Reshaping a nanobody against an alpha/beta hydrolase

The target is a bacterial alpha/beta hydrolase family protein: MWLAGFSFGSYISIAHARQLDAAALISVAPPVGRWPFDALALPGCPWLVVQGENDEVVDPQAVFDFVERLESKPVLIRMPDTGHFFHRRLMDLRGAVRHAIRGWLPPPREVT

The starting nanobody, numbered sequentially along its chain: QVQLQESGGGLVQAGGSLRLSCAASGRTISDYVVGWFRQAPGKEREFVATISSNGRSTYYTDSVKGRFTISRDNAKNTVYLQMNSLKPDDTAVYYCAAIRLGLSEDGDFNIDKYWGQGTQVTVSS

Structure prediction before any mutation:
């Protein structure tokens, strides 16, 4: 079972990934500086984080610093010229995620 | 398909108030994150406010914080922007946007994102 979360929903999916025995986790625009992500149990599965560099809601540097502090780091995709709602970057987001997870098997089923 | 339609714009004197609505049709947006954006003539579209799907988390750009309130009524499939203490600098076309991550049963990752058509807000001095 794979988990995915966007923005505020990413906190919940990260918090439950280990409990649900998730096979993979995708977190898009996690609000690290706004919620206590450092208190969360780390996922025990392949983990992708995607963050726009011009995000108006989530401080991108807080996300990058959070990922850097982790002992077992997720794959981090930084998207230049990209805001919180991925305006004019939706195809880029979709393509980047699909490419990054292509080697993770089997293909995920949504739990939301 | 989701269609978003903004309403409630108009001409108002500085210091006044307007309430914008973003009504969704075609499907419920209760699991979507919704945001308001605005675009003044000759400027880029800028972020104004956003609200989580359950309505419990909100965020505002600094220039509107304390004056604008975003809210949602999922039973009516509608998101609102209450704009108080309006200033001429708030003059713009206001757009709502709704976004959700989707993961199909076939394992296909996609993002559902929709924009409204916009509603004009004009604040006169």
């Amino acid at each position: 079972m794979w988990l995915a979360g966007f923005s505020f929903g990413s906190y919940i999916s990260i918090a439950h990934a280990r409990q649900l025995d998730a096979a993979a986790l995708i977190s898009v625009a996690p609000p690290v500086g706004r919620w206590p992500f450092d208190a969360l149990a780390l996922p025990g599965c392949p983990w992708l984080v995607v963050q726009g560099e011009n995000d108006e809601v989530v401080d991108p540097q807080a996300v990058f610093d959070f990922v850097e502090r982790l002992e077992s780091k997720p794959v981090l995709i930084r998207m230049p010229d990209t805001g919180h709602f991925f305006h004019r970057r939706l195809m880029d987001l979709r393509g980047a995620v699909r490419h990054a997870i292509r080697g993770w098997l089997p293909p995920p089923r949504e739990v939301t | 398909q989701v269609q978003l339609q903004e309403s409630g714009g108009g001409l108002v004197q500085a210091g006044g108030s307007l309430r914008l609505s973003c009504a969704a049709s075609g499907r419920t947006i209760s699991d979507y994150v919704v945001g308001w954006f605005r675009q003044a003539p000759g400027k880029e579209r800028e972020f104004v406010a956003t609200i989580s799907s359950n309505g419990r988390s909100t965020y505002y750009t600094d220039s509107v914080k304390g004056r604008f309130t975003i809210s949602r009524d999922n039973a009516k499939n509608t998101v609102y922007l209450q704009m108080n203490s309006l200033k001429p600098d708030d003059t713009a076309v206001y757009y709502c946007a709704a976004i959700r991550l989707g993961l199909s049963e076939d394992g296909d990752f996609n993002i559902d994102k929709y924009w409204g058509q916009g509603t004009q807000v004009t604040v006169s001095s």

All structures and binding effects here are computed predictions, untested by experiment.

Binder Leu101, in CDR3, rests against target Gly5, Phe6 and Val28. Could Leu101→Tyr give a tighter predicted hold? No, a looser one, so Leu stays. Tyr reaches target Leu93 but leaves Gly5, and binder Phe109 loses its backbone hydrogen bond to target Arg98. The bulkier ring may unsettle the loop.

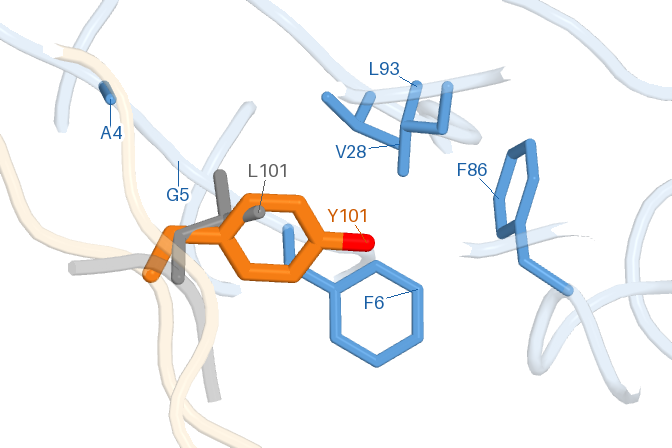
Leu101→Tyr near target Gly5, Phe6, Val28 and Leu93, with the old side chain gray, the new one orange and target residues blue. Dashes in these pictures mark polar contacts in a single prediction; the discussion ignores those that don't recur across predictions.

Binder Phe109, in CDR3, contacts target Ile26 and Val97, and has that backbone bond to Arg98. True or false: Phe109→Gln is predicted to favor binding. False; it strongly disfavors it. No reliable binding position emerges, probably because a polar amide cannot replace a ring among greasy side chains.

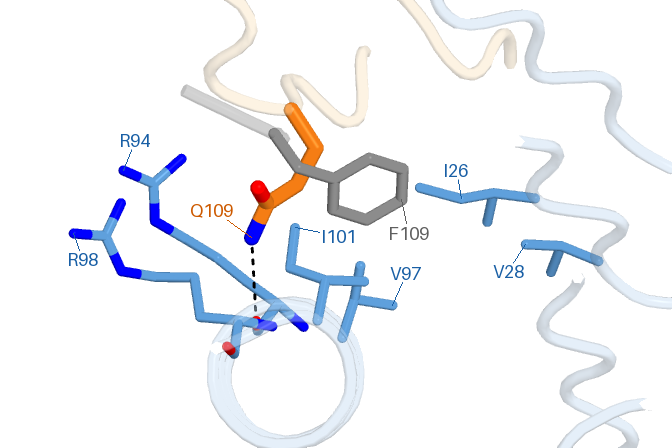
Phe109→Gln near target Ile26, Val97 and Arg98.

Binder Ile111, in CDR3, lies against the target's helical Leu90 and Leu93. Which direction does predicted binding move with Ile111→Val? Upward, and Val is carried forward. Both contacts survive, and a backbone hydrogen bond to target Arg94 appears. The shorter side chain may let the loop settle closer.

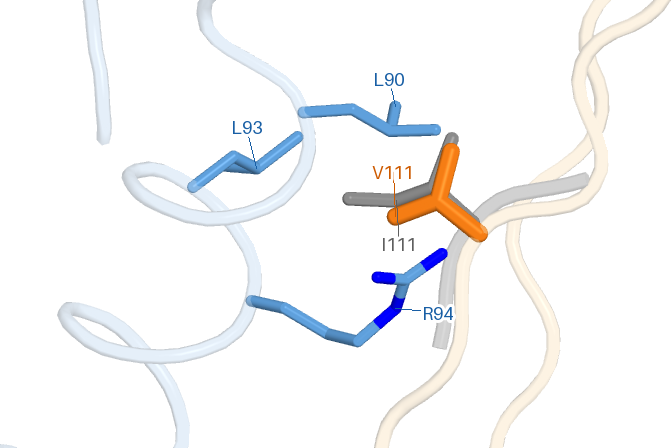
Ile111→Val beside target Leu90, Leu93 and Arg94.

Binder Ile99, in CDR3, meets target Phe6 and Phe85. Is predicted binding stronger or weaker with Ile99→Val? Weaker, so Ile stays. Val still touches both rings, but binder Ala97 loses contact with target Phe85. One carbon fewer probably fills this aromatic patch less well.

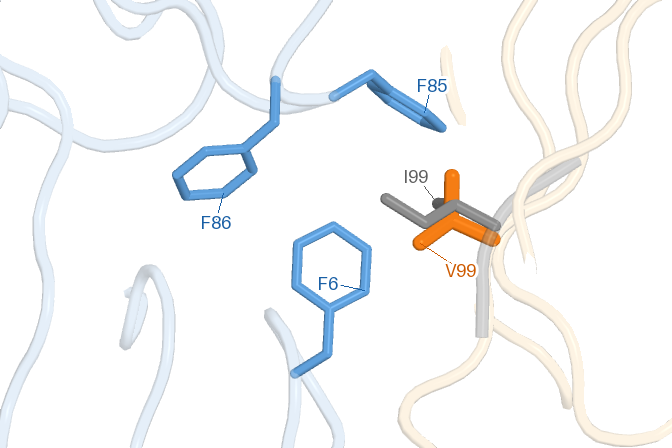
Ile99→Val beside target Phe6, Phe85 and Phe86.

Binder Leu103, in CDR3, touches target Trp2, Leu3, Ala4 and Ile26. What is the predicted outcome of Leu103→Ile? An improvement, and Ile is kept. The same partners remain, while binder Glu105 gains a backbone hydrogen bond to target Trp2. Branching nearer the backbone may suit the extended shape needed beside a target strand.

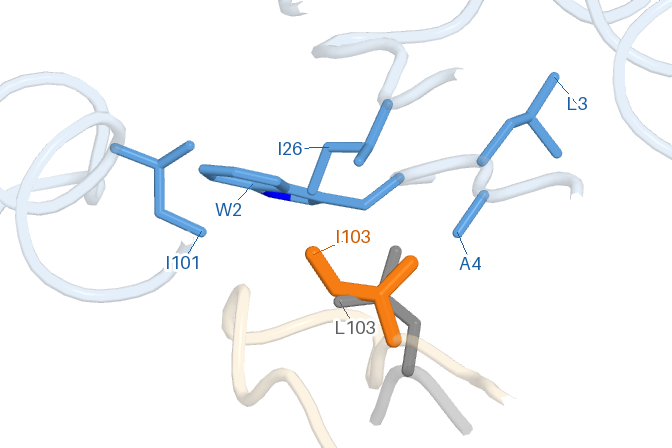
Leu103→Ile beside target Trp2, Leu3, Ala4 and Ile26.

Binder Ser52, in CDR2, grazes target Phe8, and Ser104, in CDR3, grazes Trp2. Binder Phe109 now contacts target Leu93, Arg94, Val97 and Arg98. If we swap in Ser52→Val/Ser104→Trp/Phe109→Trp, does the modeled hold change? Yes, it loosens greatly. The nanobody sits differently, with Val52 at target His16 and Leu20, Trp104 at target Ile26, and Trp109 around target Phe6, Phe85 and Leu90. The added bulk may not fit the original arrangement, though no single substitution can be blamed.

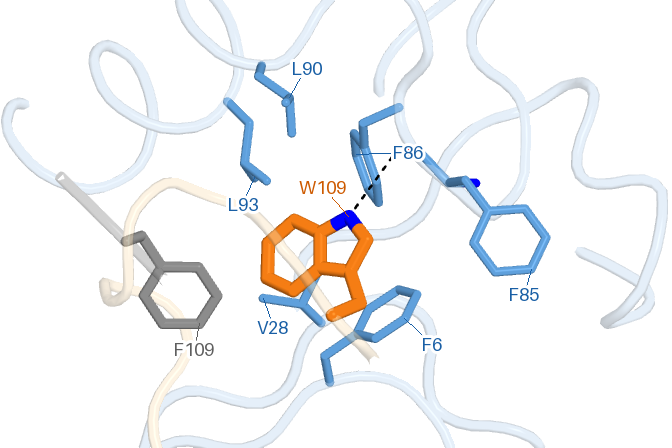
Phe109→Trp near target Phe6, Phe85, Leu90 and Leu93, with the earlier binder overlaid on the variant's pose.

Binder Asn54, in CDR2, only brushes target Phe8. Could Asn54→Arg tighten the predicted hold? No, it stays similar, and Asn remains. Arg finds no lasting partner, suggesting that this position contributes little. Binder Glu105 loses its bond to target Trp2 without evident cost.

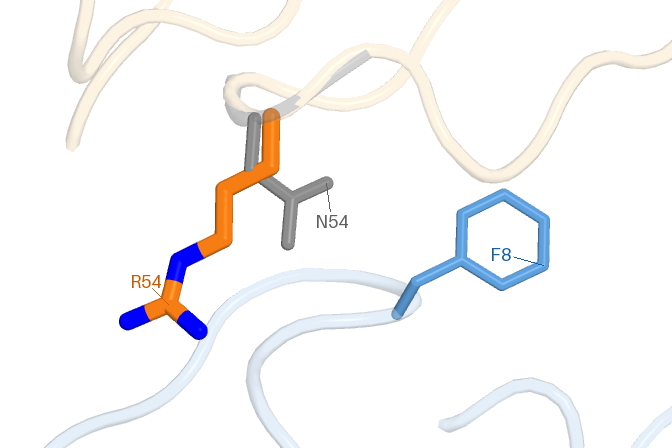
Asn54→Arg near target Phe8.

Binder Gly107, in CDR3, lightly touches target Trp2 and Ile101. True or false: against the best design so far, Gly107→Phe should favor modeled binding. False; it disfavors it sharply. The model cannot place the binder with confidence. A broad, rigid ring may be hard to accommodate at this point in the loop.

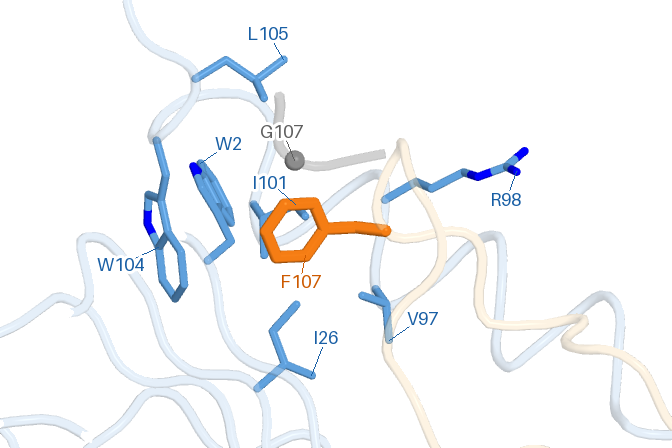
Gly107→Phe near target Trp2, Ile101 and Leu105, with the variant overlaid on the earlier design's pose.

Binder Ser104 makes only glancing contact with target Trp2. Which way does predicted binding move with Ser104→Phe? Steeply downward, with no dependable pose. As with Trp earlier, a large aromatic here may disrupt how CDR3 lies against the target. A lightly engaged residue does not necessarily have room to grow.

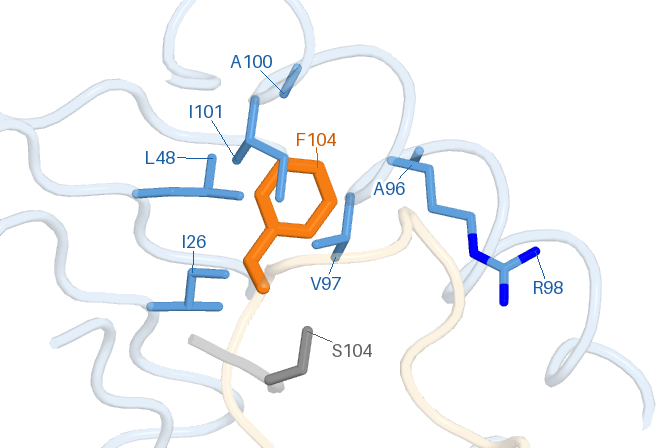
Ser104→Phe near target Ile26, Val97 and Ile101, with the variant overlaid on the earlier design's pose.

Binder Val33, in CDR1, touches target Phe6, and binder Ile99 touches Phe6 and Phe85. Binder Lys113, in CDR3, leans on target Leu90 and hydrogen-bonds to the backbone of Phe85. Pick the word for predicted binding with Val33→Asp/Ile99→Leu/Lys113→Gln: stronger or weaker? Stronger, and all three are carried forward. Each keeps its partners, and binder Ser52 closes on target Phe8, while a few contacts elsewhere fade. Leu may fit the rings better, or shedding positive charge may help near the target's arginines. The contacts do not settle which substitution matters.

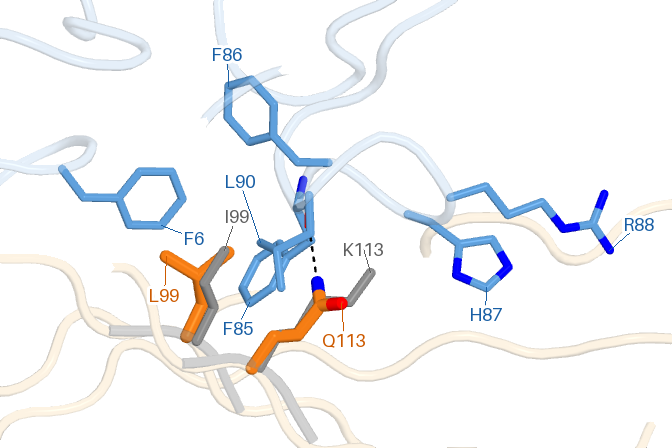
Lys113→Gln and Ile99→Leu near target Phe6, Phe85 and Leu90.

Binder Leu99 now meets target Phe6 and Phe85, and Ile103 lines the target from Trp2 to Ala4. Binder Phe109 contacts target Ile26, Arg94, Val97 and Arg98. What does Leu99→Ile/Ile103→Tyr/Phe109→Val do to predicted binding? It reduces it. Ile99 keeps its partners, but Tyr103 retains only target Trp2, and Val109 only target Ile26 and Val97. Binder Asn110 also loses a hydrogen bond to target Arg98. Thinner packing along CDR3 is a plausible shared cause.

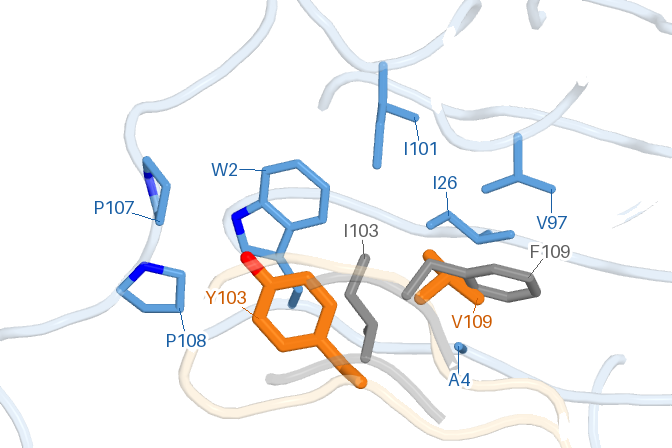
Ile103→Tyr and Phe109→Val near target Trp2, Ala4, Ile26 and Val97.

Binder Leu101 covers target Ala4, Gly5, Phe6 and Val28, with Ser104 skimming target Trp2 and Phe109 against target Ile26 and the Val97 helix. Does Leu101→Glu/Ser104→Ala/Phe109→Leu alter the modeled hold? Yes, much of it is lost. Glu101 gives up target Val28, Ala104 has no steady partner, and Leu109 keeps only target Val97. A charge on a nonpolar surface and the loss of the ring could both contribute.

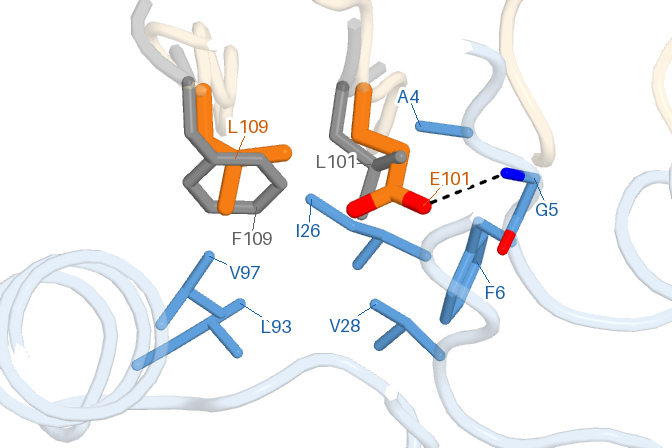
Leu101→Glu and Phe109→Leu near target Phe6, Ile26, Val28 and Val97.

Binder Asp33 touches target Phe6, and Tyr59, in CDR2, rests on target Arg34 and Val57. Binder Gly107 skirts target Trp2, Ile101 and Leu105. Could Asp33→Leu/Tyr59→Glu/Gly107→Glu give a tighter predicted hold? No, a far looser one. Leu33 adds target Phe85, Glu59 forms a salt bridge with target Arg34, and Glu107 meets target Trp2 and Leu105. However, binder Leu101 slips off target Ala4 and Gly5, and binder Asn110 loses its bond to Arg98. These losses may outweigh the gains.

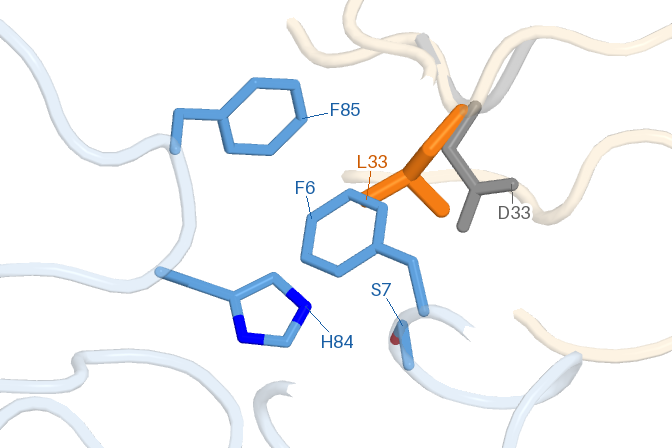
Asp33→Leu near target Phe6, Ser7, His84 and Phe85.

Binder Phe109 nestles among target Ile26, Arg94 and Val97, with its backbone bonded to Arg98. True or false: Phe109→Tyr is expected to favor binding. False; it disfavors it. Tyr keeps target Ile26 and Val97, but loses Arg94 and the backbone bond. Target Arg98 also loses its salt bridge with binder Asp108 and its hydrogen bond with binder Asn110. The extra hydroxyl probably fits this nonpolar site poorly and shifts the loop.

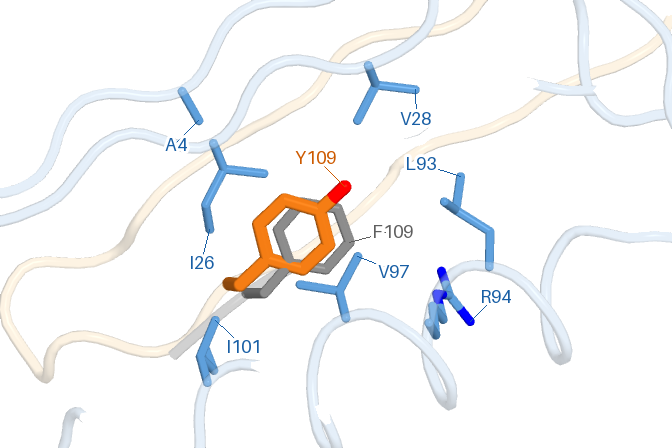
Phe109→Tyr among target Ile26, Val28, Arg94 and Val97.

Binder Arg56, in CDR2, lies against target Phe8. Which direction does predicted binding take with Arg56→Lys? Nowhere; it stays about flat, and Arg remains. Lys only skims target Phe8 and Trp35, so close contact here seems dispensable.

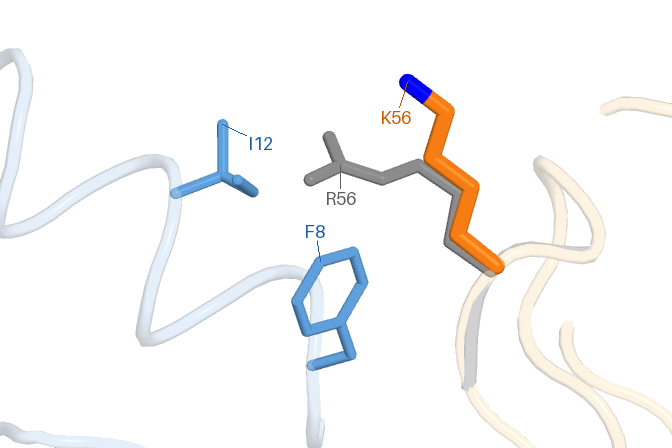
Arg56→Lys near target Phe8 and Ile12.

Binder Asp33 touches target Phe6, and Asp106, in CDR3, brushes target Leu105. Binder Val111 contacts target Leu90 and bonds through its backbone to Arg94. Is predicted binding stronger or weaker with Asp33→Val/Asp106→Tyr/Val111→Pro? Much weaker, and no convincing pose is found. Proline restricts the backbone and lacks an amide hydrogen, so it may disturb the fit beside target Arg94, but its effect is not isolated.

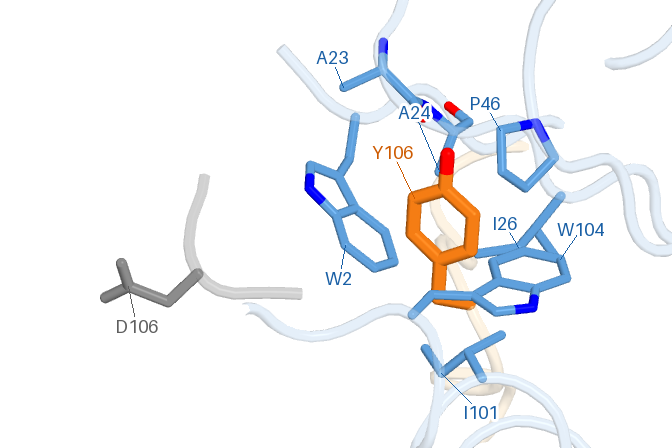
Asp106→Tyr near target Trp2, Ile26 and Ile101, with the variant overlaid on the earlier design's pose.

Binder Gly107 sits loosely beside target Trp2, Ile101 and Leu105. What is the predicted outcome of Gly107→Leu? No meaningful shift, so Gly stays. Leu reaches target Trp2, Leu105 and Pro106, perhaps offsetting the loss of binder Asn110's bond to Arg98. The earlier result with Phe may therefore reflect that ring's size or shape more than a need for glycine.

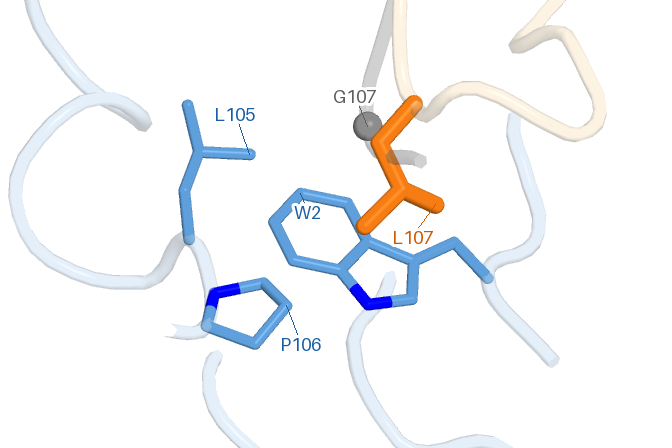
Gly107→Leu beside target Trp2, Leu105 and Pro106.

Binder Arg56 touches target Phe8, and Tyr59 touches target Arg34 and Val57. Binder Ala97, at the base of CDR3, just reaches target Phe85. With Arg56→Leu/Tyr59→His/Ala97→Tyr, does the modeled binder hold on any differently? Yes, far less well. Leu56 keeps its contact, His59 adds hydrogen bonds to target Arg34 and the Glu56 backbone, and Tyr97 bonds to the target's Phe85 backbone. Binder Gln113 loses its own bond to that backbone, and Val111 leaves target Leu90. Tyr97 may be displacing them, though this round cannot separate the substitutions.

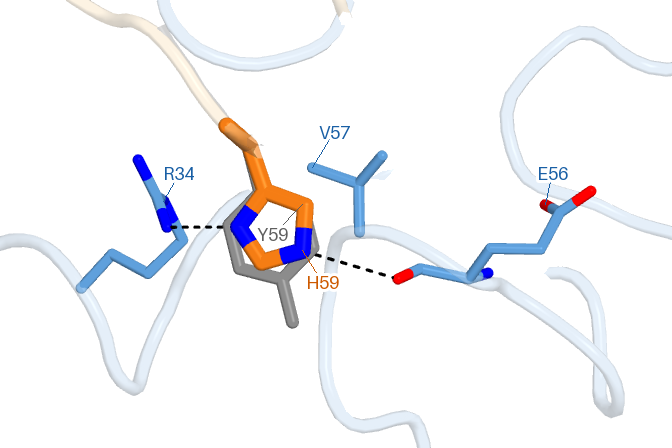
Tyr59→His beside target Arg34, Glu56 and Val57.

Binder Ile103 runs along target Trp2, Leu3 and Ala4. Could Ile103→Met tighten the predicted hold? No, it stays similar, and Ile is retained. Met keeps only target Trp2, and the contacts do not explain why that costs so little.

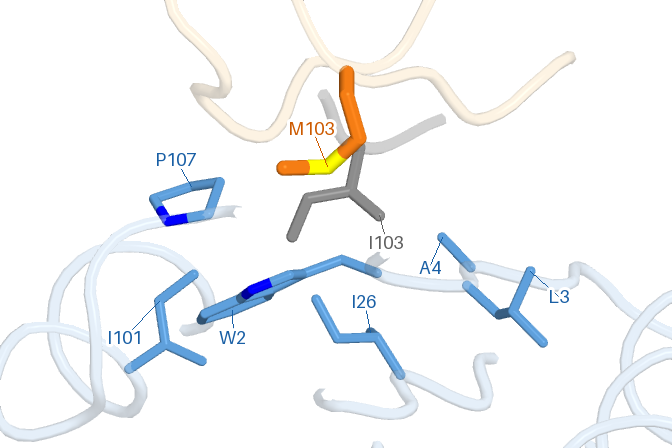
Ile103→Met near target Trp2, Leu3, Ala4 and Ile26.

The best design overall carries Val33→Asp/Ile99→Leu/Leu103→Ile/Ile111→Val/Lys113→Gln. Its interface is modeled with confidence, and it is predicted to bind far better than the starting nanobody.

Its sequence is: QVQLQESGGGLVQAGGSLRLSCAASGRTISDYDVGWFRQAPGKEREFVATISSNGRSTYYTDSVKGRFTISRDNAKNTVYLQMNSLKPDDTAVYYCAALRLGISEDGDFNVDQYWGQGTQVTVSS

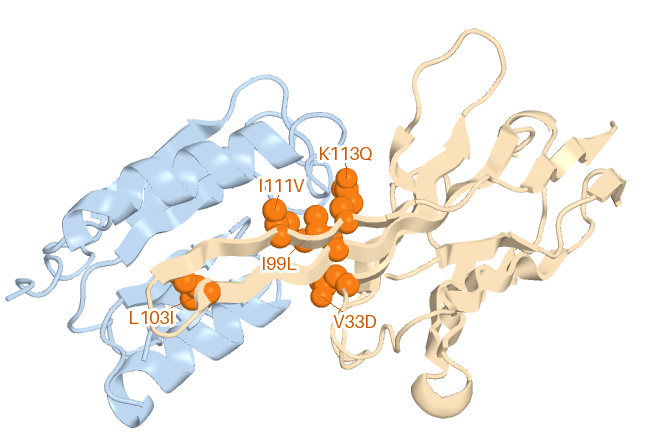
The final complex, with the target pale blue, the binder pale orange and side chains that differ from the start as orange spheres.

For this target, the predictions favor a closely fitted, largely hydrophobic CDR3. They favor binder Phe109 against target Ile26 and Val97, Leu101 over the target's Ala4 to Phe6 stretch and Val28, and Ile or Met at binder position 103 beside target Trp2. Binder Val111 suits the target's Leu90 helix, where its backbone can bond to Arg94. Binder position 99 appears to want an aliphatic side chain larger than Val against target Phe6 and Phe85, although Leu99 is supported only together with Asp33 and Gln113.

Around this core, the favored model links binder Asp108, Asn110 and the Phe109 backbone to target Arg98, and binder Gln113 to the target's Phe85 backbone. Binder Tyr59 covers target Arg34 and Val57, while framework residues Phe37, Phe47 and Trp115 meet target Phe85, Val57 and His87, respectively. Binder positions 54 and 56 tolerate the substitutions tried there alone.

The predictions argue against Gln or Tyr at binder position 109, Tyr at 101, and Phe at 104 or 107. They also discourage trading established CDR3 packing for new salt bridges or hydrogen bonds, and lean toward small changes in shape that keep the loop seated.